# Side-chain substitutions in a minibinder against dephospho-CoA kinase

This site on dephospho-CoA kinase from Solirubrobacterales poses a mixed chemical problem. Aliphatic and aromatic side chains lie beside charges of both signs and exposed backbone groups, so a binder must cover nonpolar surface without stranding the polar groups around it. All structures and outcomes here are computed, and none has experimental support.

Target sequence: MSSSSSPEQYVFGYGSLAAAAAATAVANGGHVAELRGHRRRWGVAMDNARDLPGYKWYRLRATGERPQAFVAFLDVVPGDGAVNGLCLPVDAAALRRLDARERNYDRVDVTERVAGARGRVWTYVGSAAGRARLARGVRERRTLVSQEYLDDVEHGFRALGADALAAYRASTDPPPAGCEVVALERIDLP

Starting sequence of the 65-residue minibinder: MDDVKVVYKSKNKTARLYKGDDVLLVIEDGKMKIKSTKPIPPEELKKLKNIAFQPYISEVSDDGF

Modelled complex:
């Protein structure tokens, strides 16, 4: 007899995780879901002028130069509407790995905000520091969005279907005013 | 699921599920492929897929979940 028919917990992906898992998620116990009472925005940034061990940096594809800038990523914040994404089953070890790896986000329980939740649902929202870096980049007019990151996220939602892509576009704020979308190459650090 | 091991290679974004020295499953290019030459019972296959999926999802994401 099968011991369990449903995972006890999930992570809700709304950007890069959702996109990266889009092709395999449903076959592996994931499902399309919505995070109610939230909006998706480019609300978190990393400092591209600073190396962090085990992390990354970016260089301009056009010149090979490393921009002394903040690179923005997706975030979710309370607001009107809903954010579409994927609930992905996770075990405790996977959650610990995600917690240890994240530099710009904090884990929060969003179970009551996900319609039809099948267990406990976690997501990751911009940390105070990650959000402060975005605000600094905007204030100093040196914030970039990776064209490749933006395209990868859209590709993932397109793989989920035309309705999912349309919902992604409808529930995502444009990048902040003055933010430049540029071709960047990701370089991983040891 | 004794002696089952999953290895994630960040350079290739691949996850390989081993039983002993044998590779049973691979996640590659976002797709899961069965490598076992013997049939795997459906319930066991479901468990093996979940075991491989866990390290994959914890390693494949980037900032902006």
């Amino acid at each position: 007899m099968s011991s369990s028919s449903s995972p006890e917990q999930y992570v809700f992906g709304y950007g890069s995780l959702a996109a990266a898992a889009a092709a395999t998620a449903v076959a592996n116990g994931g499902h399309v879901a919505e995070l109610r009472g939230h909006r998706r925005r480019w609300g978190v940034a990393m400092d591209n002028a600073r190396d962090l061990p085990g992390y990354k940096w970016y260089r301009l594809r056009a010149t090979g130069e490393r921009p002394q800038a903040f690179v923005a990523f997706l975030d979710v914040v309370p607001g009107d509407g809903a954010v579409n994404g994927l609930c992905l089953p996770v075990d405790a070890a996977a959650l610990r790995r995600l917690d240890a790896r994240e530099r710009n986000y904090d884990r929060v329980d969003v179970t009551e905000r996900v319609a039809g939740a099948r267990g406990r649902v976690w997501t990751y929202v911009g940390s105070a520091a990650g959000r402060a870096r975005l605000a600094r980049g905007v204030r100093e007019r040196r914030t970039l969005v990776s064209q490749e990151y933006l395209d990868d996220v859209e590709h993932g939602f397109r793989a989920l279907g035309a309705d999912a892509l349309a919902a992604y576009r409808a529930s995502t704020d444009p990048p902040p005013a003055g933010c430049e979308v540029v071709a960047l190459e990701r370089i991983d650090l040891p | 699921m004794d002696d089952v091991k999953v290895v994630y290679k960040s350079k290739n974004k691949t996850a390989r599920l081993y039983k002993g020295d044998d590779v049973l499953l691979v996640i590659e290019d976002g797709k899961m492929k069965i490598k076992s030459t013997k049939p795997i019972p459906p319930e066991e296959l479901k468990k093996l897929k979940n075991i491989a999926f866990q390290p994959y999802i914890s390693e494949v994401s980037d900032d902006g979940f």

The starting binder meets the target through the end of its helix, from Phe53 to Ser58, and a tail that terminates in Phe65. Each mutant is compared with the parent sequence, meaning the best design at that point.

## 1. Gly30→Ser

Predicted binding to the target under Gly30→Ser is preserved. The loop glycine only grazes target Ala23 and Thr24, whereas serine hydrogen-bonds to the backbone of target Ala20. That bond may merely replace one to water. The substitution is not kept.

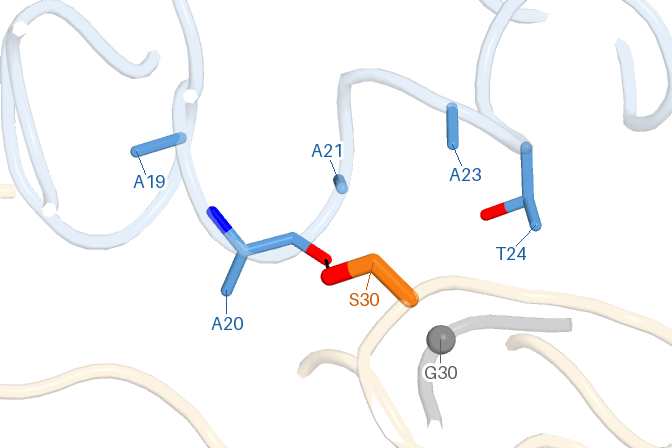
Gly30→Ser near target Ala20, Ala23 and Thr24, with the old side chain gray, the new one orange and target residues blue. In every panel, a dashed line is a polar contact in that particular model; only those that persist from model to model count as bonds in the text.

## 2. Asp22→Glu/Lys31→Arg

With Asp22→Glu/Lys31→Arg, the binder is predicted to hold the target more firmly. Both strand positions retain their charge. Residue 22 makes no lasting target contact in either form, while Arg31 brushes target Ala23 as well as Thr24, which lysine already reaches. These faint contacts do not explain the gain, and neither substitution can be credited alone. Both enter the parent sequence.

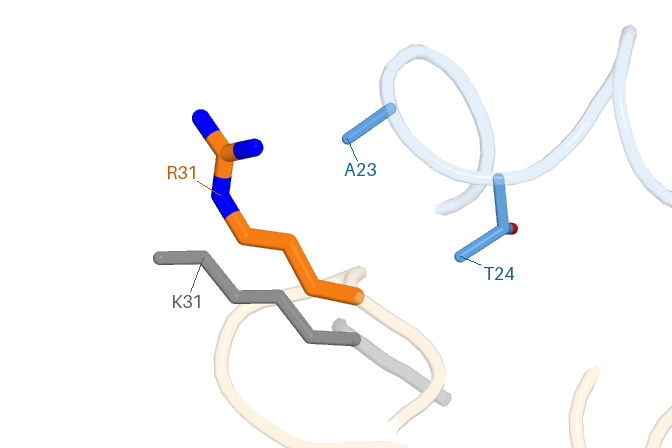
Lys31→Arg beside target Ala23 and Thr24.

## 3. Phe65→Tyr

In the Phe65→Tyr mutant, modelled binding is weaker than in the parent sequence. The terminal phenylalanine sits among target Tyr14, Leu17, Leu98, Glu102, Tyr105 and Tyr124. Tyrosine keeps these neighbours and the backbone hydrogen bonds, and adds a hydrogen bond to Glu102, while binder Asp62 loses one to target Tyr58. Fitting a hydroxyl into this largely nonpolar pocket may cost more than the new bond returns. Phe65 stays.

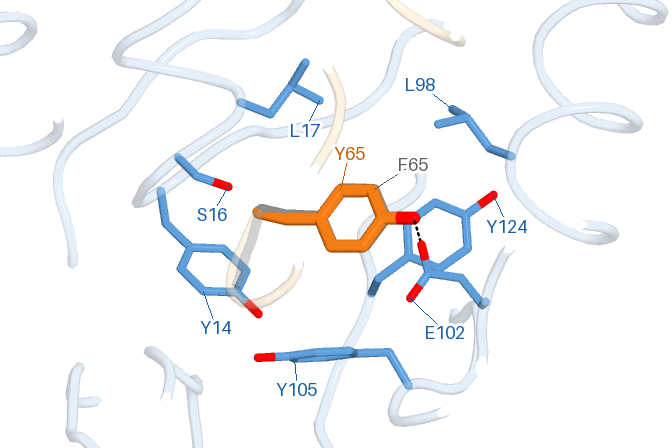
Phe65→Tyr among target Tyr14, Leu17, Leu98, Glu102, Tyr105 and Tyr124.

## 4. Lys9→Glu

In silico, Lys9→Glu should raise affinity for the target. Neither residue at this first-strand position engages the target consistently, so contacts offer no explanation. The charge reversal might act through the binder's overall electrostatics. Glu9 is carried forward.

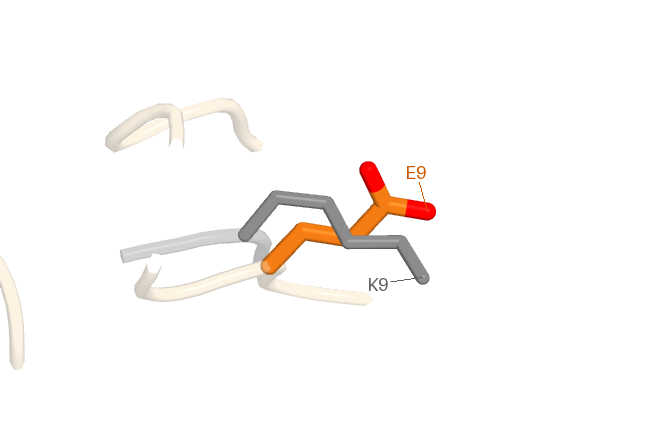
Lys9→Glu, with no target residue close enough to draw.

## 5. Ala52→Leu

The computed effect of Ala52→Leu is to raise affinity. This helix position immediately precedes the binder's interface residues Phe53 and Gln54, but neither alanine nor leucine has a persistent target partner. The larger nonpolar side chain may help to steady the helix within the binder. Leu52 joins the parent sequence.

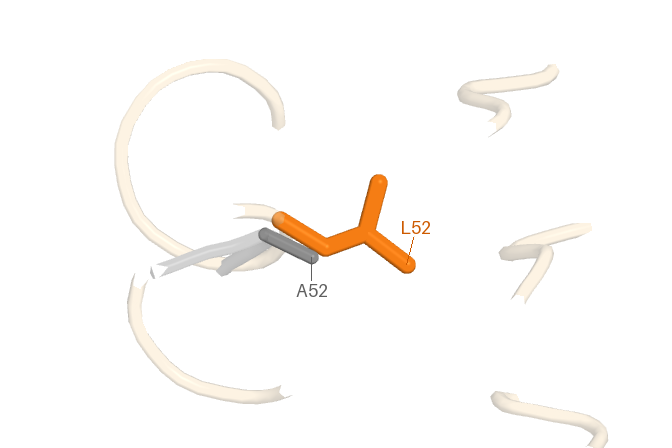
Ala52→Leu, with no target residue in drawing range.

## 6. Val23→Glu

Binding under Val23→Glu is predicted to be preserved. This strand position stays out of the interface whether it is nonpolar or acidic, which plausibly accounts for the tolerance. The parent sequence retains valine.

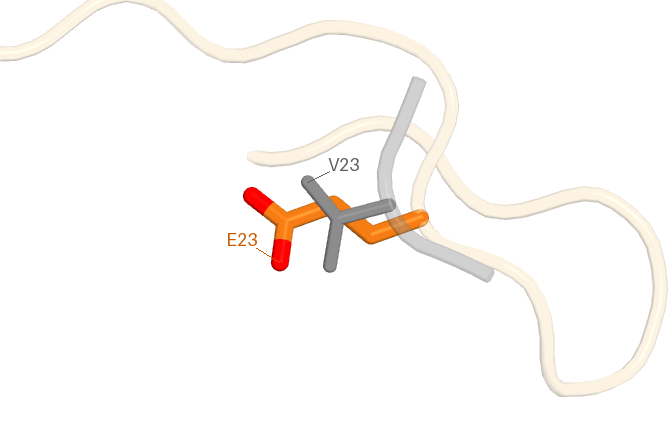
Val23→Glu, with no target residue near enough to show.

## 7. Phe65→Trp

With Phe65→Trp, the binder is expected to hold the target less firmly. Tryptophan preserves the terminal residue's pocket contacts and backbone hydrogen bonds, and also touches target Tyr105 and hydrogen-bonds to Glu102. Nearby, however, binder Ser61 loses its contact with target Ser16 and a hydrogen bond to Arg101, and binder Asp62 parts from target Tyr149. The larger ring seems to fit at the expense of the rest of the tail, and it is not adopted.

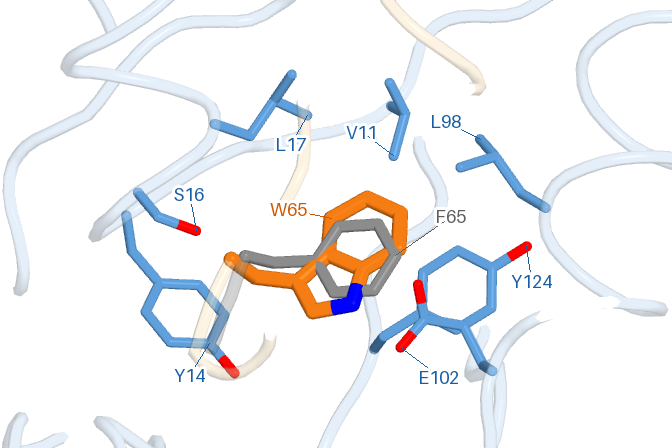
Phe65→Trp among target Val11, Tyr14, Leu17, Leu98, Glu102 and Tyr124.

## 8. Glu43→Gln

In the Glu43→Gln mutant, computed binding is about as strong as in the parent sequence. Neither the acid nor its neutral amide forms a stable target contact from this helix position, so the charge appears to matter little. Glu43 remains.

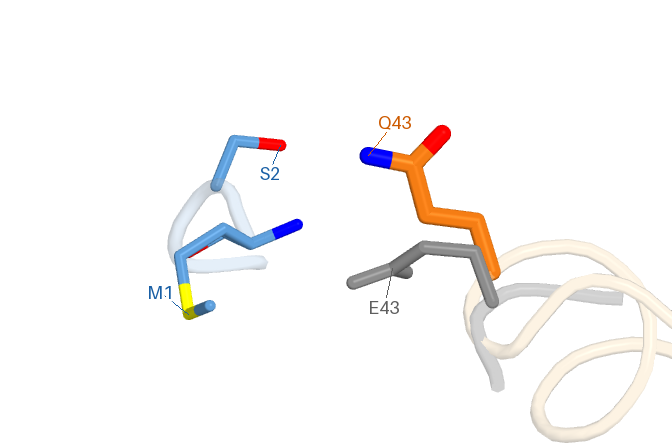
Glu43→Gln with target Met1 and Ser2.

## 9. Gln54→Glu

By calculation, Gln54→Glu should lower affinity sharply. From the binder helix, glutamine hydrogen-bonds to the backbone of target Pro89 and Asp91 and rests against Val90 and Asp91. The mutant cannot be placed reliably on the target, so its contacts are unknown. Glutamate has a similar shape but lacks the amide's hydrogen-bond donor and would bring negative charge close to target Asp91, either of which could explain the loss. Gln54 is retained.

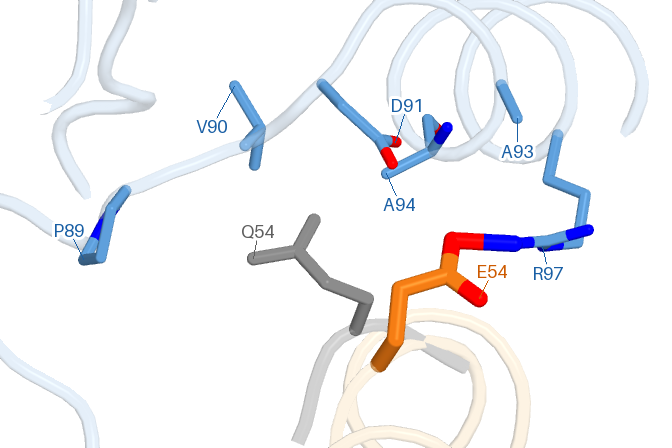
Gln54→Glu with target Pro89, Val90, Asp91, Ala94 and Arg97.

## 10. Lys47→Glu

Lys47→Glu leaves this binder's predicted affinity essentially unchanged. The helix position has no regular target partner before or after. Unlike at position 9, the charge reversal brings no gain, suggesting that extra negative charge is not enough in itself. The substitution is set aside.

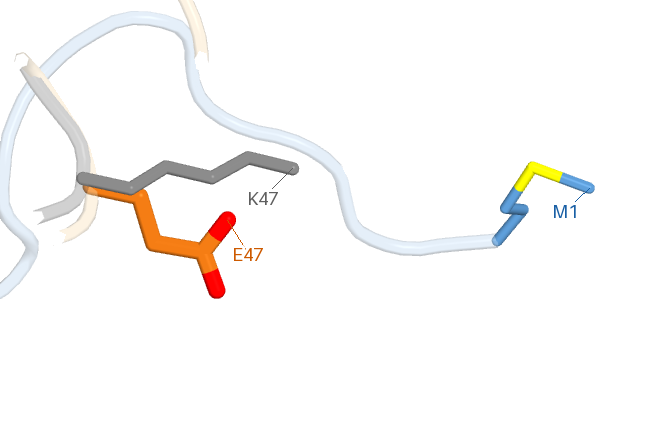
Lys47→Glu with target Met1.

## 11. Phe65→Leu

Modelled binding under Phe65→Leu is impaired. Leucine still meets target Leu17, Leu98, Glu102 and Tyr124, but loses the ring's contacts with Val11 and Tyr14, and its backbone bonds to target Ser16 in place of Ala18. It probably underfills the pocket. Together with the tyrosine and tryptophan mutants, this points to a site matched to a plain phenyl ring. Phe65 is kept.

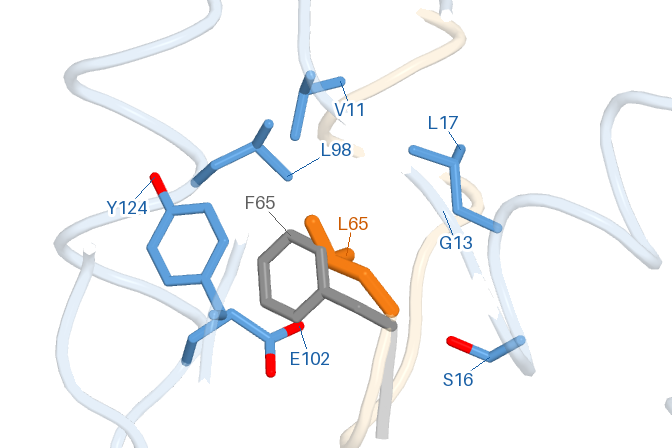
Phe65→Leu among target Val11, Ser16, Leu17, Leu98, Glu102 and Tyr124.

## 12. Pro55→Arg

With Pro55→Arg, the binder is computed to grip the target more firmly. Proline only skims target Arg97, whereas arginine lies against it despite their like charges, and binder Tyr56 gains contact with target Ala20. Replacing proline restores a backbone NH to the helix, and this, with the broader contact, may outweigh the repulsion. Arg55 enters the parent sequence.

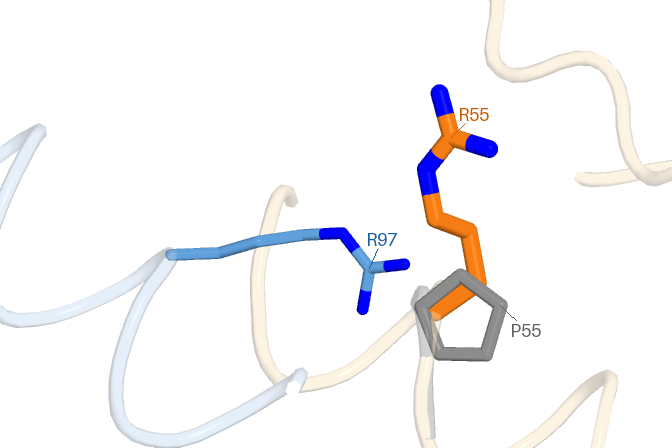
Pro55→Arg beside target Arg97.

## 13. Ile34→Val

Expected binding under Ile34→Val is preserved. Neither side chain at this strand position maintains contact with the target. New contacts appear elsewhere, including a salt bridge from binder Lys13 to target Asp152, but yield no net advantage. Ile34 stays.

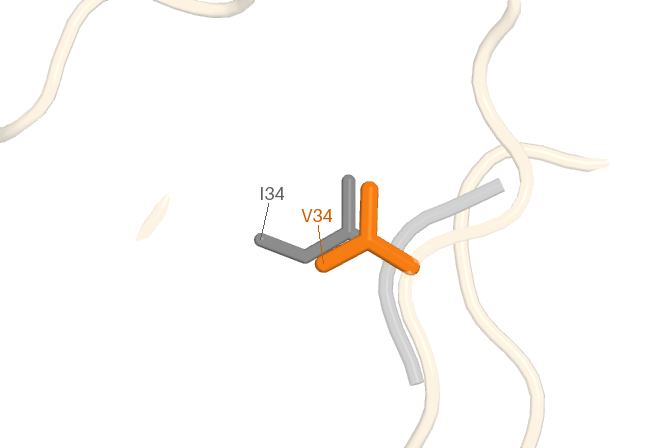
Ile34→Val, with no target residue close enough to appear.

## 14. Ser58→Tyr

In silico, Ser58→Tyr should lower affinity. Serine sits on the binder helix against target Ala94 and Arg97. Tyrosine trades Ala94 for Leu98 and Arg101, keeping the backbone hydrogen bond to Arg101. Meanwhile, binder Phe53, Gln54 and Arg55 lose close contact with target Ala25, Ala94 and Arg97, respectively, suggesting that the bulky ring unseats the helix. Serine is retained.

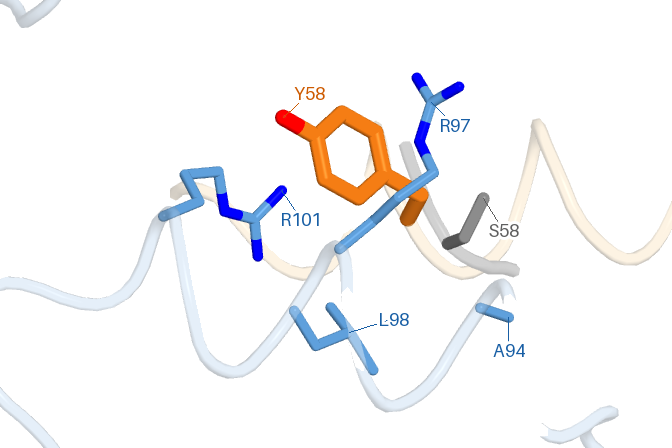
Ser58→Tyr with target Ala94, Arg97, Leu98 and Arg101.

## 15. Asp63→Trp

The predicted effect of Asp63→Trp is to lower affinity. This tail aspartate forms a salt bridge with target Lys56 and hydrogen bonds to Tyr55, Asn104 and, through its backbone, Tyr149. Tryptophan gives these up and simply leans on target Tyr58 and Phe73. Binder Asp62 also loses its salt bridge to Lys56, and binder Ser61 a hydrogen bond to target Arg101. Aromatic contact apparently cannot replace this polar network, even though the like-charge pairing with target Glu102 disappears. Asp63 remains.

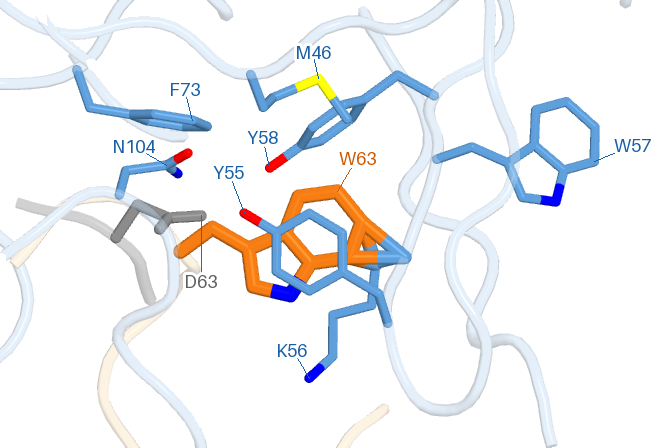
Asp63→Trp among target Tyr55, Lys56, Tyr58, Phe73 and Asn104.

## Final design and target preferences

The best design carries Lys9→Glu/Asp22→Glu/Lys31→Arg/Ala52→Leu/Pro55→Arg. It is predicted to bind far better than the starting sequence, and its interface is modelled with confidence.

Final sequence: MDDVKVVYESKNKTARLYKGDEVLLVIEDGRMKIKSTKPIPPEELKKLKNILFQRYISEVSDDGF

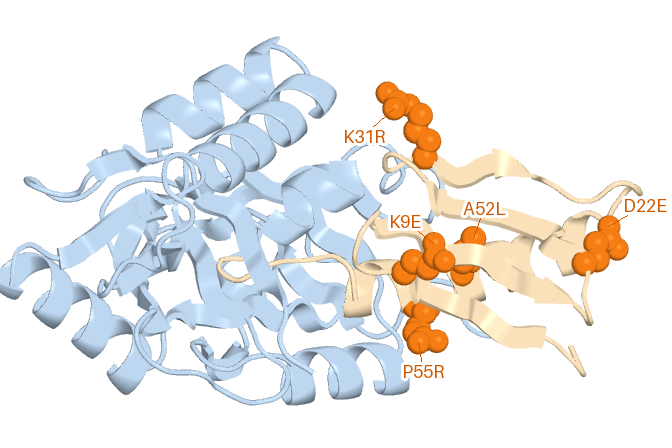
The final complex, with the target pale blue, the binder pale orange and side chains that differ from the start as orange spheres.

The predictions favor a binder whose helix end and tail carry the interface. The helix is best served by a neutral amide at 54 for the target backbone at Pro89 and Asp91, arginine rather than proline at 55, and a small side chain at 58. In the tail, they favor aspartate at 63 for target Tyr55, Lys56 and Asn104, and phenylalanine at 65 for the pocket. The binder's nonpolar Phe53, hydrogen-bonding Ser61 and acidic Asp62 also make contacts, although no mutant tests them.

The predicted gains come from positions at the edge of the interface or outside it, mostly for reasons the contacts do not reveal. Within the interface, the models argue against an acid at 54, a bulky ring at 58 or 63, and a smaller, larger or more polar replacement for Phe65, even one that adds a hydrogen bond.